# Tuning a nanobody against ribosomal protein eL8

The target was the large ribosomal subunit protein eL8 from Archaeoglobus fulgidus.

Target sequence: MYVRFEVPEDMQNEALSLLEKVRESGKVKKGTNETTKAVERGLAKLVYIAEDVDPPEIVAHLPLLCEEKNVPYIYVKSKNDLGRAVGIEVPCASAAIINEGELRKELGSLVEKIKGLQK

Starting nanobody, numbered sequentially rather than by an antibody scheme: QVQLVESGGGLVQPGGSLRLSCAASGRSFSNYIMNWVRQPPGKGLEWVSGIGGRKRFTTYADSVEGRFTIIRDNDKKMVYLQMTSLKTEDTAVYYCARTDFEDGKLIYEGQGTQVTVSS

Structure prediction before any mutation:
């Protein structure tokens, strides 16, 4: 459906761990409105999309927008896990890393792995 | 702004086919992610399909994947929905919509076009 490629579980866990760490030293946008704006404005460096969003139209545009803007994106199984990773007490359908802070090498490595999934 | 006019609906039997059309006006049509949504009788709006602007990546709701095809023609400012293997559950008013880049919500202003799938 809006999930365009499969992400190995270990890579999903790596991505969620990275997001938690970036929240402390960098900048993250949480929720689909803020994520959409960040991608459109060219500010997003990595977009997270939960695979269990219902109704799917909440996030169905994000893969399309990210492809149009050449922004990397990754799927994670659970909006609850994504919510916890960005530090909110509610489910989170999507999020974006805006500034990786001290985690530039880790972000770069993850983005390269994601590109391998889509080739 | 883009204004949208839907057409091509009608009465068909189960298993039949229809092609819906959406004529767009205004500037920058090729920049917008375009969508089809539908409203079944007595229910809320349900997203059906989306298509990217210039790169034309597509997404589909699970209920229509494999049966419906979204197509766009940027030169003619047209979006189409080719529907095949129609089911009674596909009965709805169908709307063409653009994705709002500020919040990811669907913007539709047309009257829609009625599709009725019945014996």
């Amino acid at each position: 459906m809006y999930v365009r490629f499969e992400v190995p579980e270990d890579m999903q866990n790596e991505a969620l761990s990275l997001l938690e760490k970036v929240r402390e030293s960098g900048k993250v946008k949480k929720g689909t409105n803020e994520t959409t704006k960040a991608v459109e404005r060219g500010l997003a460096k990595l977009v997270y999309i939960a695979e269990d969003v219902d109704p799917p139209e909440i996030v169905a545009h994000l893969p399309l927008l990210c492809e149009e803007k050449n922004v990397p994106y990754i799927y994670v199984k659970s909006k609850n896990d994504l919510g916890r990773a960005v530090g909110i007490e509610v489910p989170c359908a999507s999020a974006a890393i805006i500034n990786e802070g001290e985690l530039r090498k880790e972000l770069g490595s993850l983005v390269e792995k994601i590109k391998g999934l889509q080739k | 702004q883009v204004q949208l006019v839907e057409s091509g609906g009608g009465l068909v039997q189960p298993g039949g086919s229809l092609r819906l059309s959406c004529a767009a006006s205004g500037r920058s049509f090729s920049n917008y992610i375009m969508n089809w949504v539908r409203q079944p009788p007595g229910k809320g709006l349900e997203w059906v399909s989306g298509i990217g602007g210039r790169k034309r990546f597509t997404t589909y709701a699970d209920s229509v994947e494999g049966r419906f095809t979204i197509i766009r023609d940027n030169d003619k400012k047209m979006v189409y929905l080719q529907m095949t293997s129609l089911k009674t559950e596909d009965t709805a008013v169908y709307y063409c919509a653009r994705t709002d880049f500020e919040d990811g919500k669907l913007i539709y202003e047309g009257q829609g076009t009625q599709v009725t799938v019945s014996s």

Every structure and every effect on binding described here came from computational prediction, and none was measured.

## 1. D103L

The first mutation replaced an aspartate in the binder's CDR3 loop with leucine. The starting design had no reliable pose, so the contacts of D103 were unknown. The mutation was predicted to weaken binding. The mutant could not be placed reliably either, leaving no contacts to explain the result.

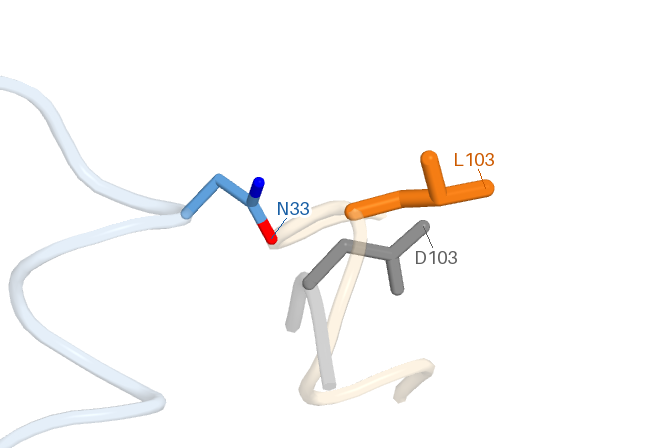
D103L near target N33, with the old side chain in gray, the new one in orange and target residues in blue. These views use one predicted model apiece and draw its polar contacts as dashes; the discussion ignores those that don't recur across predictions.

## 2. D100L

Another CDR3 aspartate with unknown partners became leucine. This too was predicted to diminish binding, and the starting design remained the parent. The pose stayed uncertain, and so did the cause.

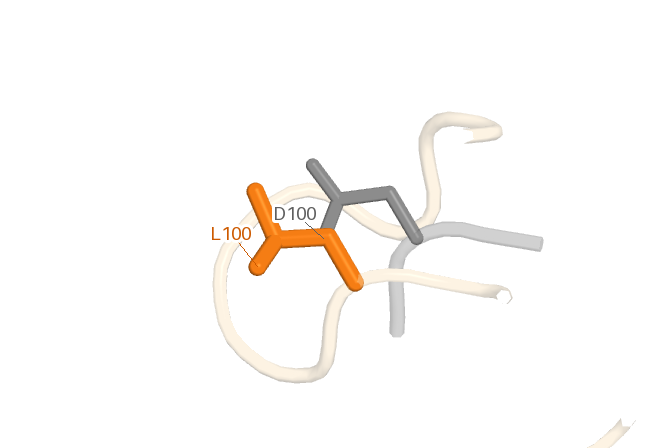
D100L, with no target residue close enough to be drawn.

## 3. F57V

In CDR2, a bulky phenylalanine, also without defined contacts, became the smaller, branched valine. The mutation was predicted to strengthen binding greatly, and this mutant became the parent.

A credible pose now emerged, with V57 resting against target R4, L64 and E67. Valine probably suited the surface formed by the helical L64 and the aliphatic stems of its charged neighbors, where a ring may have been harder to accommodate.

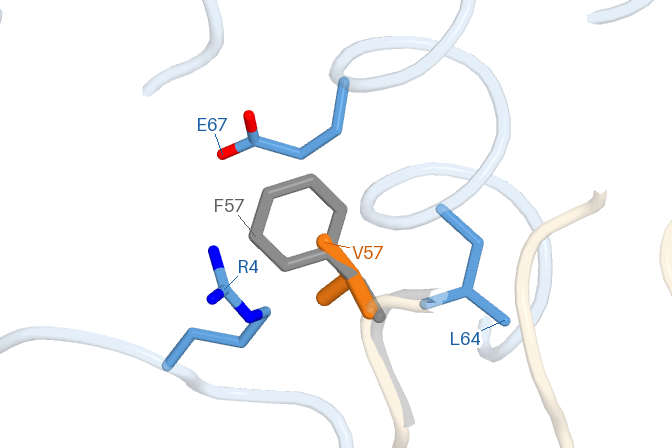
F57V with target R4, L64 and E67.

## 4. E102H

Binder E102, in CDR3, formed a salt bridge with target R41 and was changed to histidine. Predicted binding stayed about the same, and the parent was kept. H102 only grazed target N33 and K37. The lost salt bridge apparently contributed little, as is common for ion pairs exposed to water.

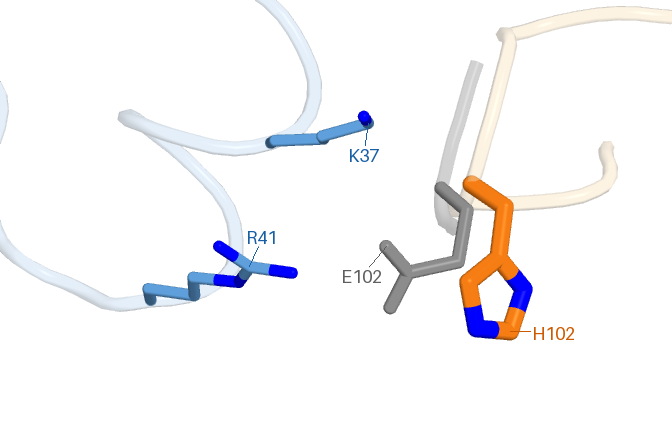
E102H with target K37 and R41.

## 5. T59Y

Just after CDR2, T59 lay against target L64. Replacing it with tyrosine was predicted to weaken binding severely. The nanobody no longer had a dependable pose, which suggested that a large ring could not fit where the compact threonine had met the helix.

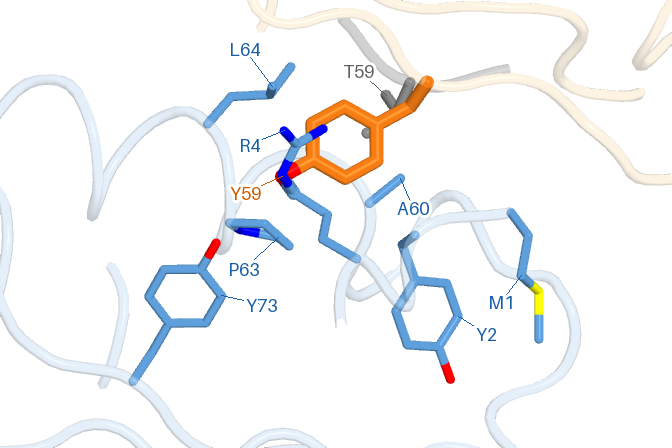
T59Y with target residues including R4, A60, P63 and L64.

## 6. F101A

The ring of F101, in CDR3, leaned on target E40. Trimming it to alanine left predicted binding essentially unchanged, so the mutation was not retained. A101 made only faint contact with target T36 and E40, implying that the ring had offered little net benefit.

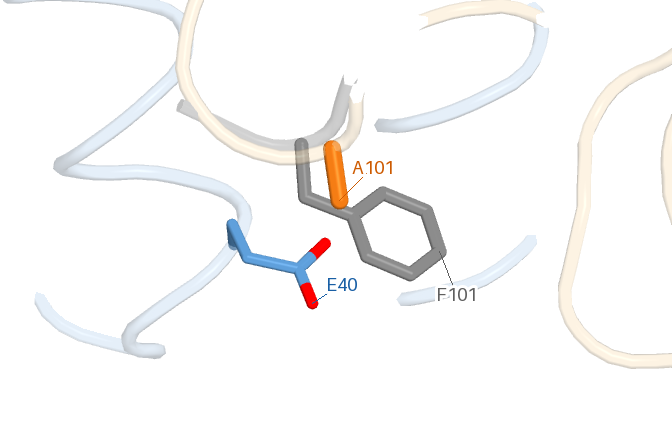
F101A beside target E40.

## 7. F101L

The same phenylalanine, against target E40 in the parent, was next changed to leucine. This was predicted to boost binding, and F101L joined F57V in the new parent.

L101 still packed against E40, so the contacts alone did not explain the gain. Leucine may have preserved packing that alanine gave up while fitting more easily than a rigid ring.

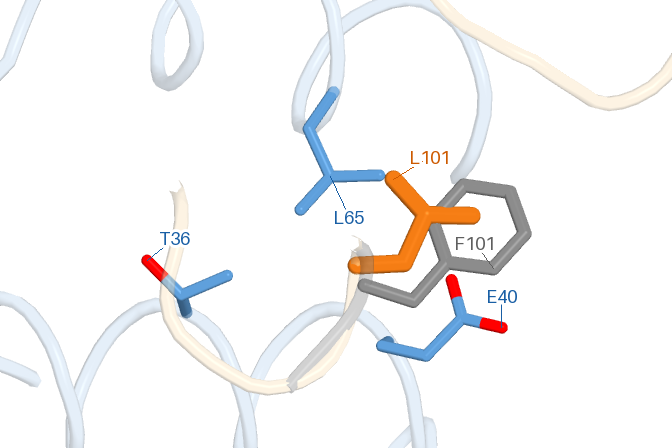
F101L with target T36, E40 and L65.

## 8. D103S

Binder D103, which sat against target N33 in this parent, became a small, neutral serine. No appreciable change in binding was predicted, and the parent stood.

S103 only brushed target N33 and T36. Elsewhere, binder E102 approached the like-charged target E40, and binder K55 lost its packing against target E68. The aspartate seemed dispensable.

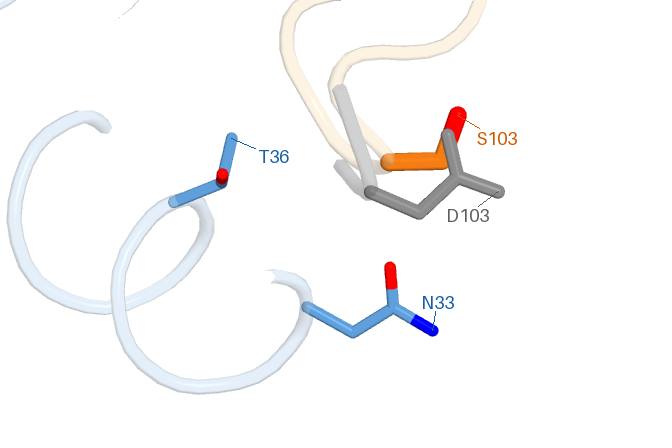
D103S with target N33 and T36.

## 9. K55Y

Tyrosine replaced K55 in CDR2. The lysine packed against target E67 and E68 and hydrogen-bonded to target N70 and the E67 backbone, while its own backbone bonded to E68. The exchange was predicted to diminish binding sharply.

Y55 retained only the packing and backbone bond with E68, and binder Y60 lost its backbone bond to target M1. Lysine's flexible, positive side chain probably suited this acidic helix end in a way that tyrosine could not reproduce.

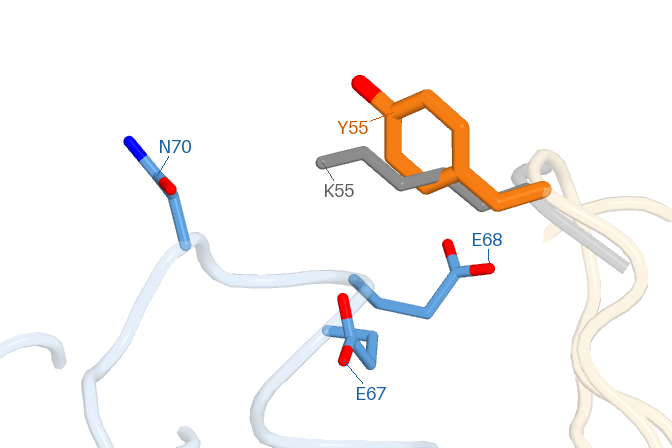
K55Y with target E67, E68 and N70.

## 10. T58L

T58, in CDR2, made only glancing contact with target R4 and L64. A leucine here was predicted to weaken binding.

L58 engaged those residues no more closely, and binder E102 moved near the negative target E40. That approach had been tolerated in mutant 8, so it was a doubtful explanation. Threonine may instead have better supported the local strand.

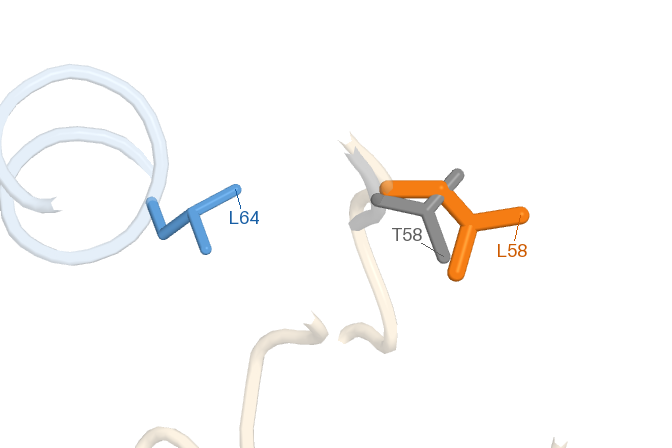
T58L beside target L64.

## 11. G53F

G53, in CDR2, hydrogen-bonded through its backbone to target E68. Introducing phenylalanine had little predicted effect on binding, and glycine was kept.

F53 preserved the bond and added packing against E68. Binder R54 also gained a bond to the E68 backbone, and binder L106 met target E57. There appeared to be room for a ring, but extra contacts did not guarantee a better design.

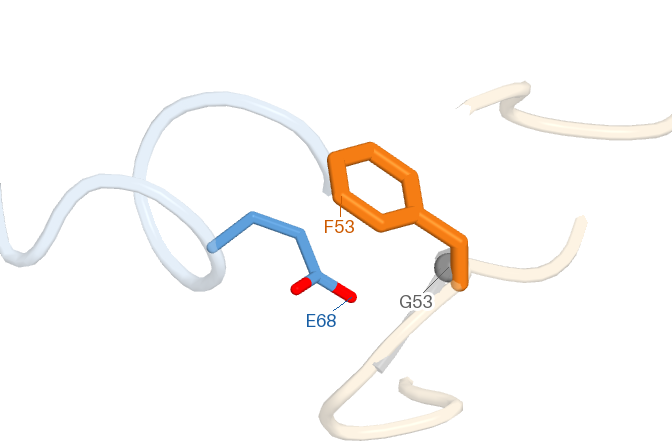
G53F beside target E68.

## 12. G50Y

G50, on the strand leading into CDR2, lay just within reach of target L64. Tyrosine at this position was predicted to weaken binding drastically. No trustworthy pose remained. The absence of a side chain had probably allowed the target helix to approach the nanobody's sheet.

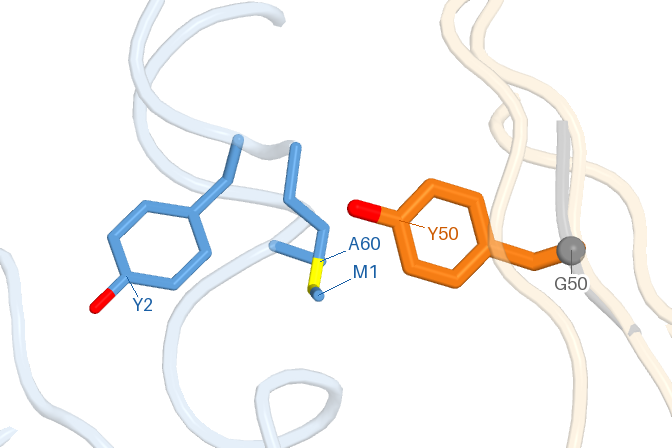
G50Y with target M1, Y2 and A60, the old binder superimposed on the new pose.

## 13. I33V

I33, at the end of CDR1, nestled against target L64 and L65. Shortening it by one carbon to valine was predicted to diminish binding.

V33 still met both leucines, but the surrounding contacts shifted. Binder W47, G104 and L106 gained contacts with target M1, H61 and E57, respectively. Meanwhile, binder G53 lost its bond to target E68, and K55 and V57 lost packing against target E67 and R4. Isoleucine may have held the helix in a better position against CDR2.

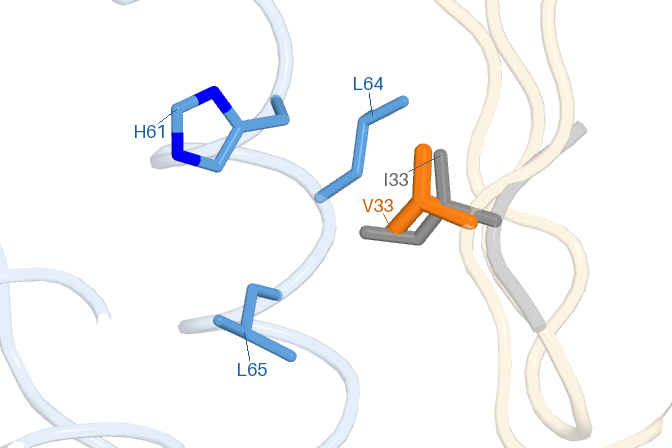
I33V with target H61, L64 and L65.

## 14. I51K

At the start of CDR2, I51 scarcely reached target L64. Its replacement with lysine was predicted to weaken binding.

K51 remained marginal to the interface, but binder K55 lost both its hydrogen bond and its packing with target E67. This position usually faces the nanobody core, so a charge there may have disturbed the loop that presented K55.

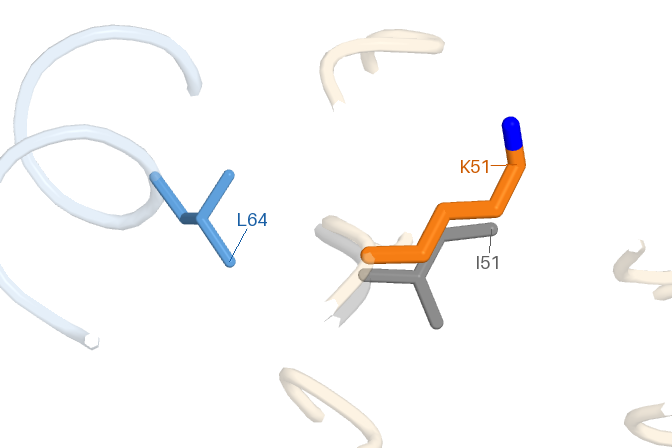
I51K beside target L64.

## 15. G50L

Binder G50, lightly touching target L64, was this time changed to leucine. The mutation was predicted to diminish binding greatly, and the pose again became uncertain. With aliphatic and aromatic replacements behaving alike, bulk was the likely problem.

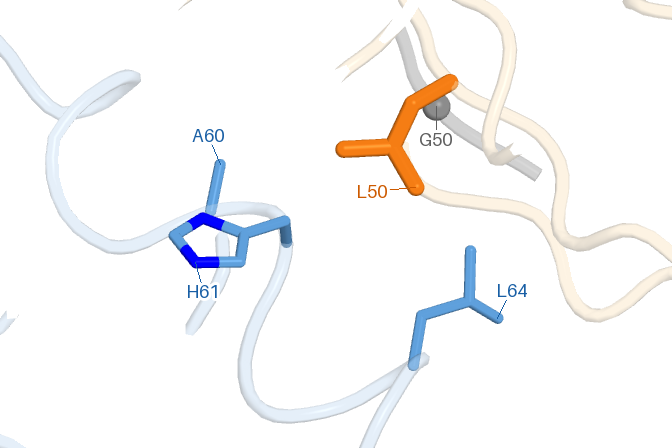
G50L with target A60, H61 and L64.

## 16. G52S+E102D+D103T

This mutant combined one CDR2 mutation with two in CDR3. In the parent, G52 skimmed target L64 and E68, E102 formed a salt bridge with target R41, and D103 rested on target N33. Together the mutations were predicted to strengthen binding, and all three were carried forward.

S52 packed against L64 and E68 and hydrogen-bonded to E68, while binder G53 lost its backbone bond to that glutamate. D102 and T103 had only light contacts around target N33 and T36, and the salt bridge was gone. The small serine hydroxyl was a plausible partner for the carboxylate, but no mutant isolated its effect, so the gain belonged to the set.

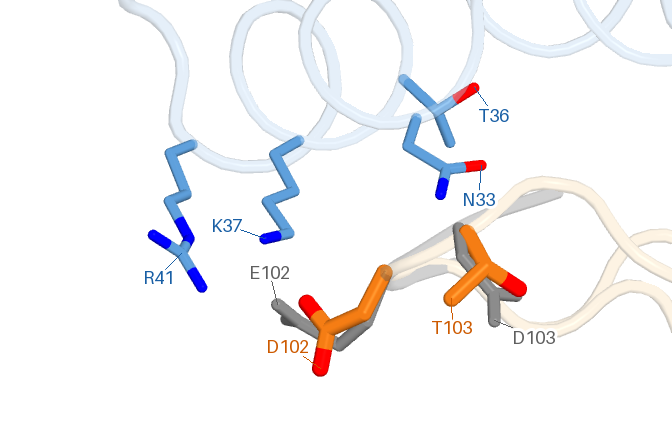
E102D+D103T with target N33, T36, K37 and R41.

## 17. R56K

R56, in CDR2, hardly touched target E68. Exchanging it for lysine preserved the charge and was predicted to leave binding much as it was, so the parent did not change.

K56 was equally peripheral. Binder D102 gained packing against target K37, while binder T59 lost it against target R4. Either basic side chain seemed adequate here.

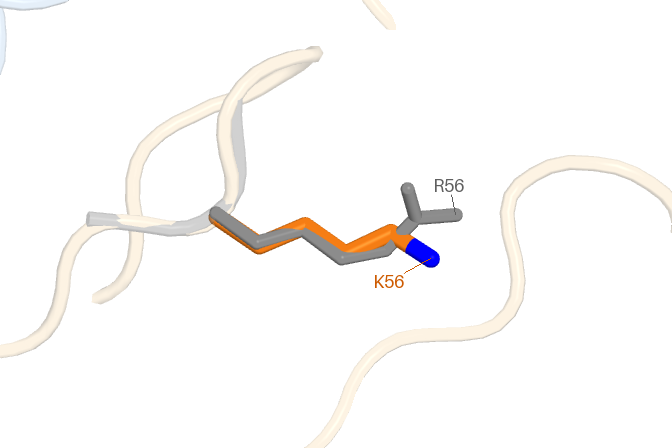
R56K, with no target residue near enough to be shown.

## 18. V57F+D102E+T103D

Three binder positions returned to their starting residues. In the parent, V57 lay against target L64 and E67, while D102 and T103 lightly touched the target helix around N33 and T36. The combination was predicted to weaken binding and was not kept.

F57 packed against target R4 and E67 but not L64. E102 regained its salt bridge with target R41, and D103 only grazed target N33, T36 and H61. Poorer packing at position 57 would agree with mutant 3, although the three effects could not be separated.

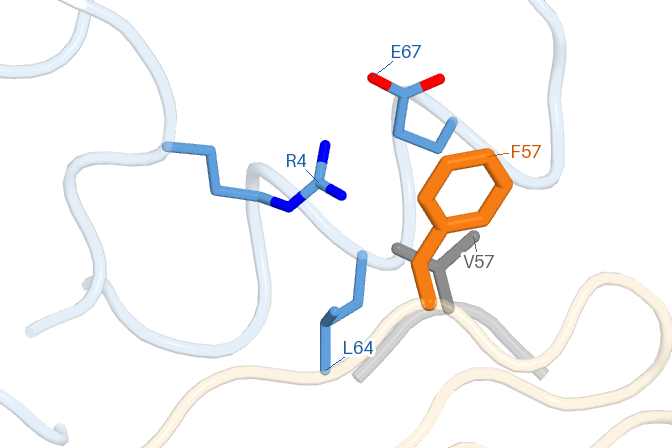
V57F with target R4, L64 and E67.

## The resulting design and what the predictions favored

Mutant 16 was the best design overall, carrying G52S+F57V+F101L+E102D+D103T. These mutations were predicted to strengthen binding greatly over the start, although confidence in the modelled interface was only moderate.

Final sequence: QVQLVESGGGLVQPGGSLRLSCAASGRSFSNYIMNWVRQPPGKGLEWVSGISGRKRVTTYADSVEGRFTIIRDNDKKMVYLQMTSLKTEDTAVYYCARTDLDTGKLIYEGQGTQVTVSS

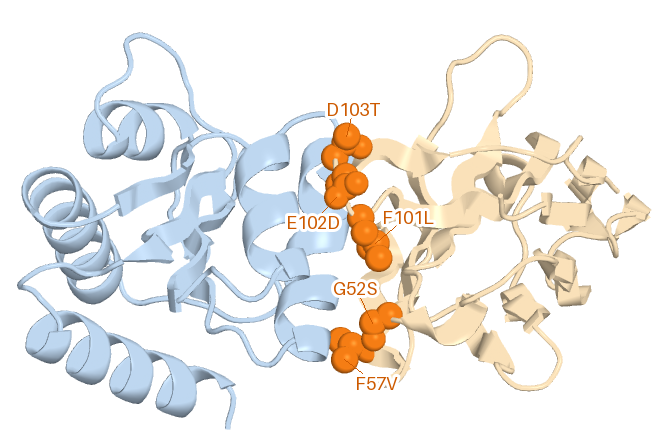
The final complex, with the target in pale blue, the binder in pale orange and side chains that differ from the start as orange spheres.

The predictions favored compact side chains around the target helix bearing L64 and L65: isoleucine at binder position 33, valine at 57 and threonine at 59, with glycine at 50 apparently leaving room for the helix. At its acidic end they favored lysine at 55, bonded to target E67, E68 and N70. Serine at 52, tested only in combination, also bonded to E68, as did the backbone of binder R54.

Around this center, binder Y60 and D62 bonded to the backbone of target M1, while W47, T99 and L106 covered the target patch of E57, A60 and H61. None of these was mutated, so their preferences remained untested. Leucine was the preferred residue at binder position 101, facing target E40, whereas the salt bridge to target R41 appeared optional.

Above all, the predictions favored avoiding bulky residues at binder positions 50 and 59, tyrosine in place of K55, and phenylalanine at 57. Less strongly, they argued against shortening I33, putting lysine at 51 or placing leucine at 58.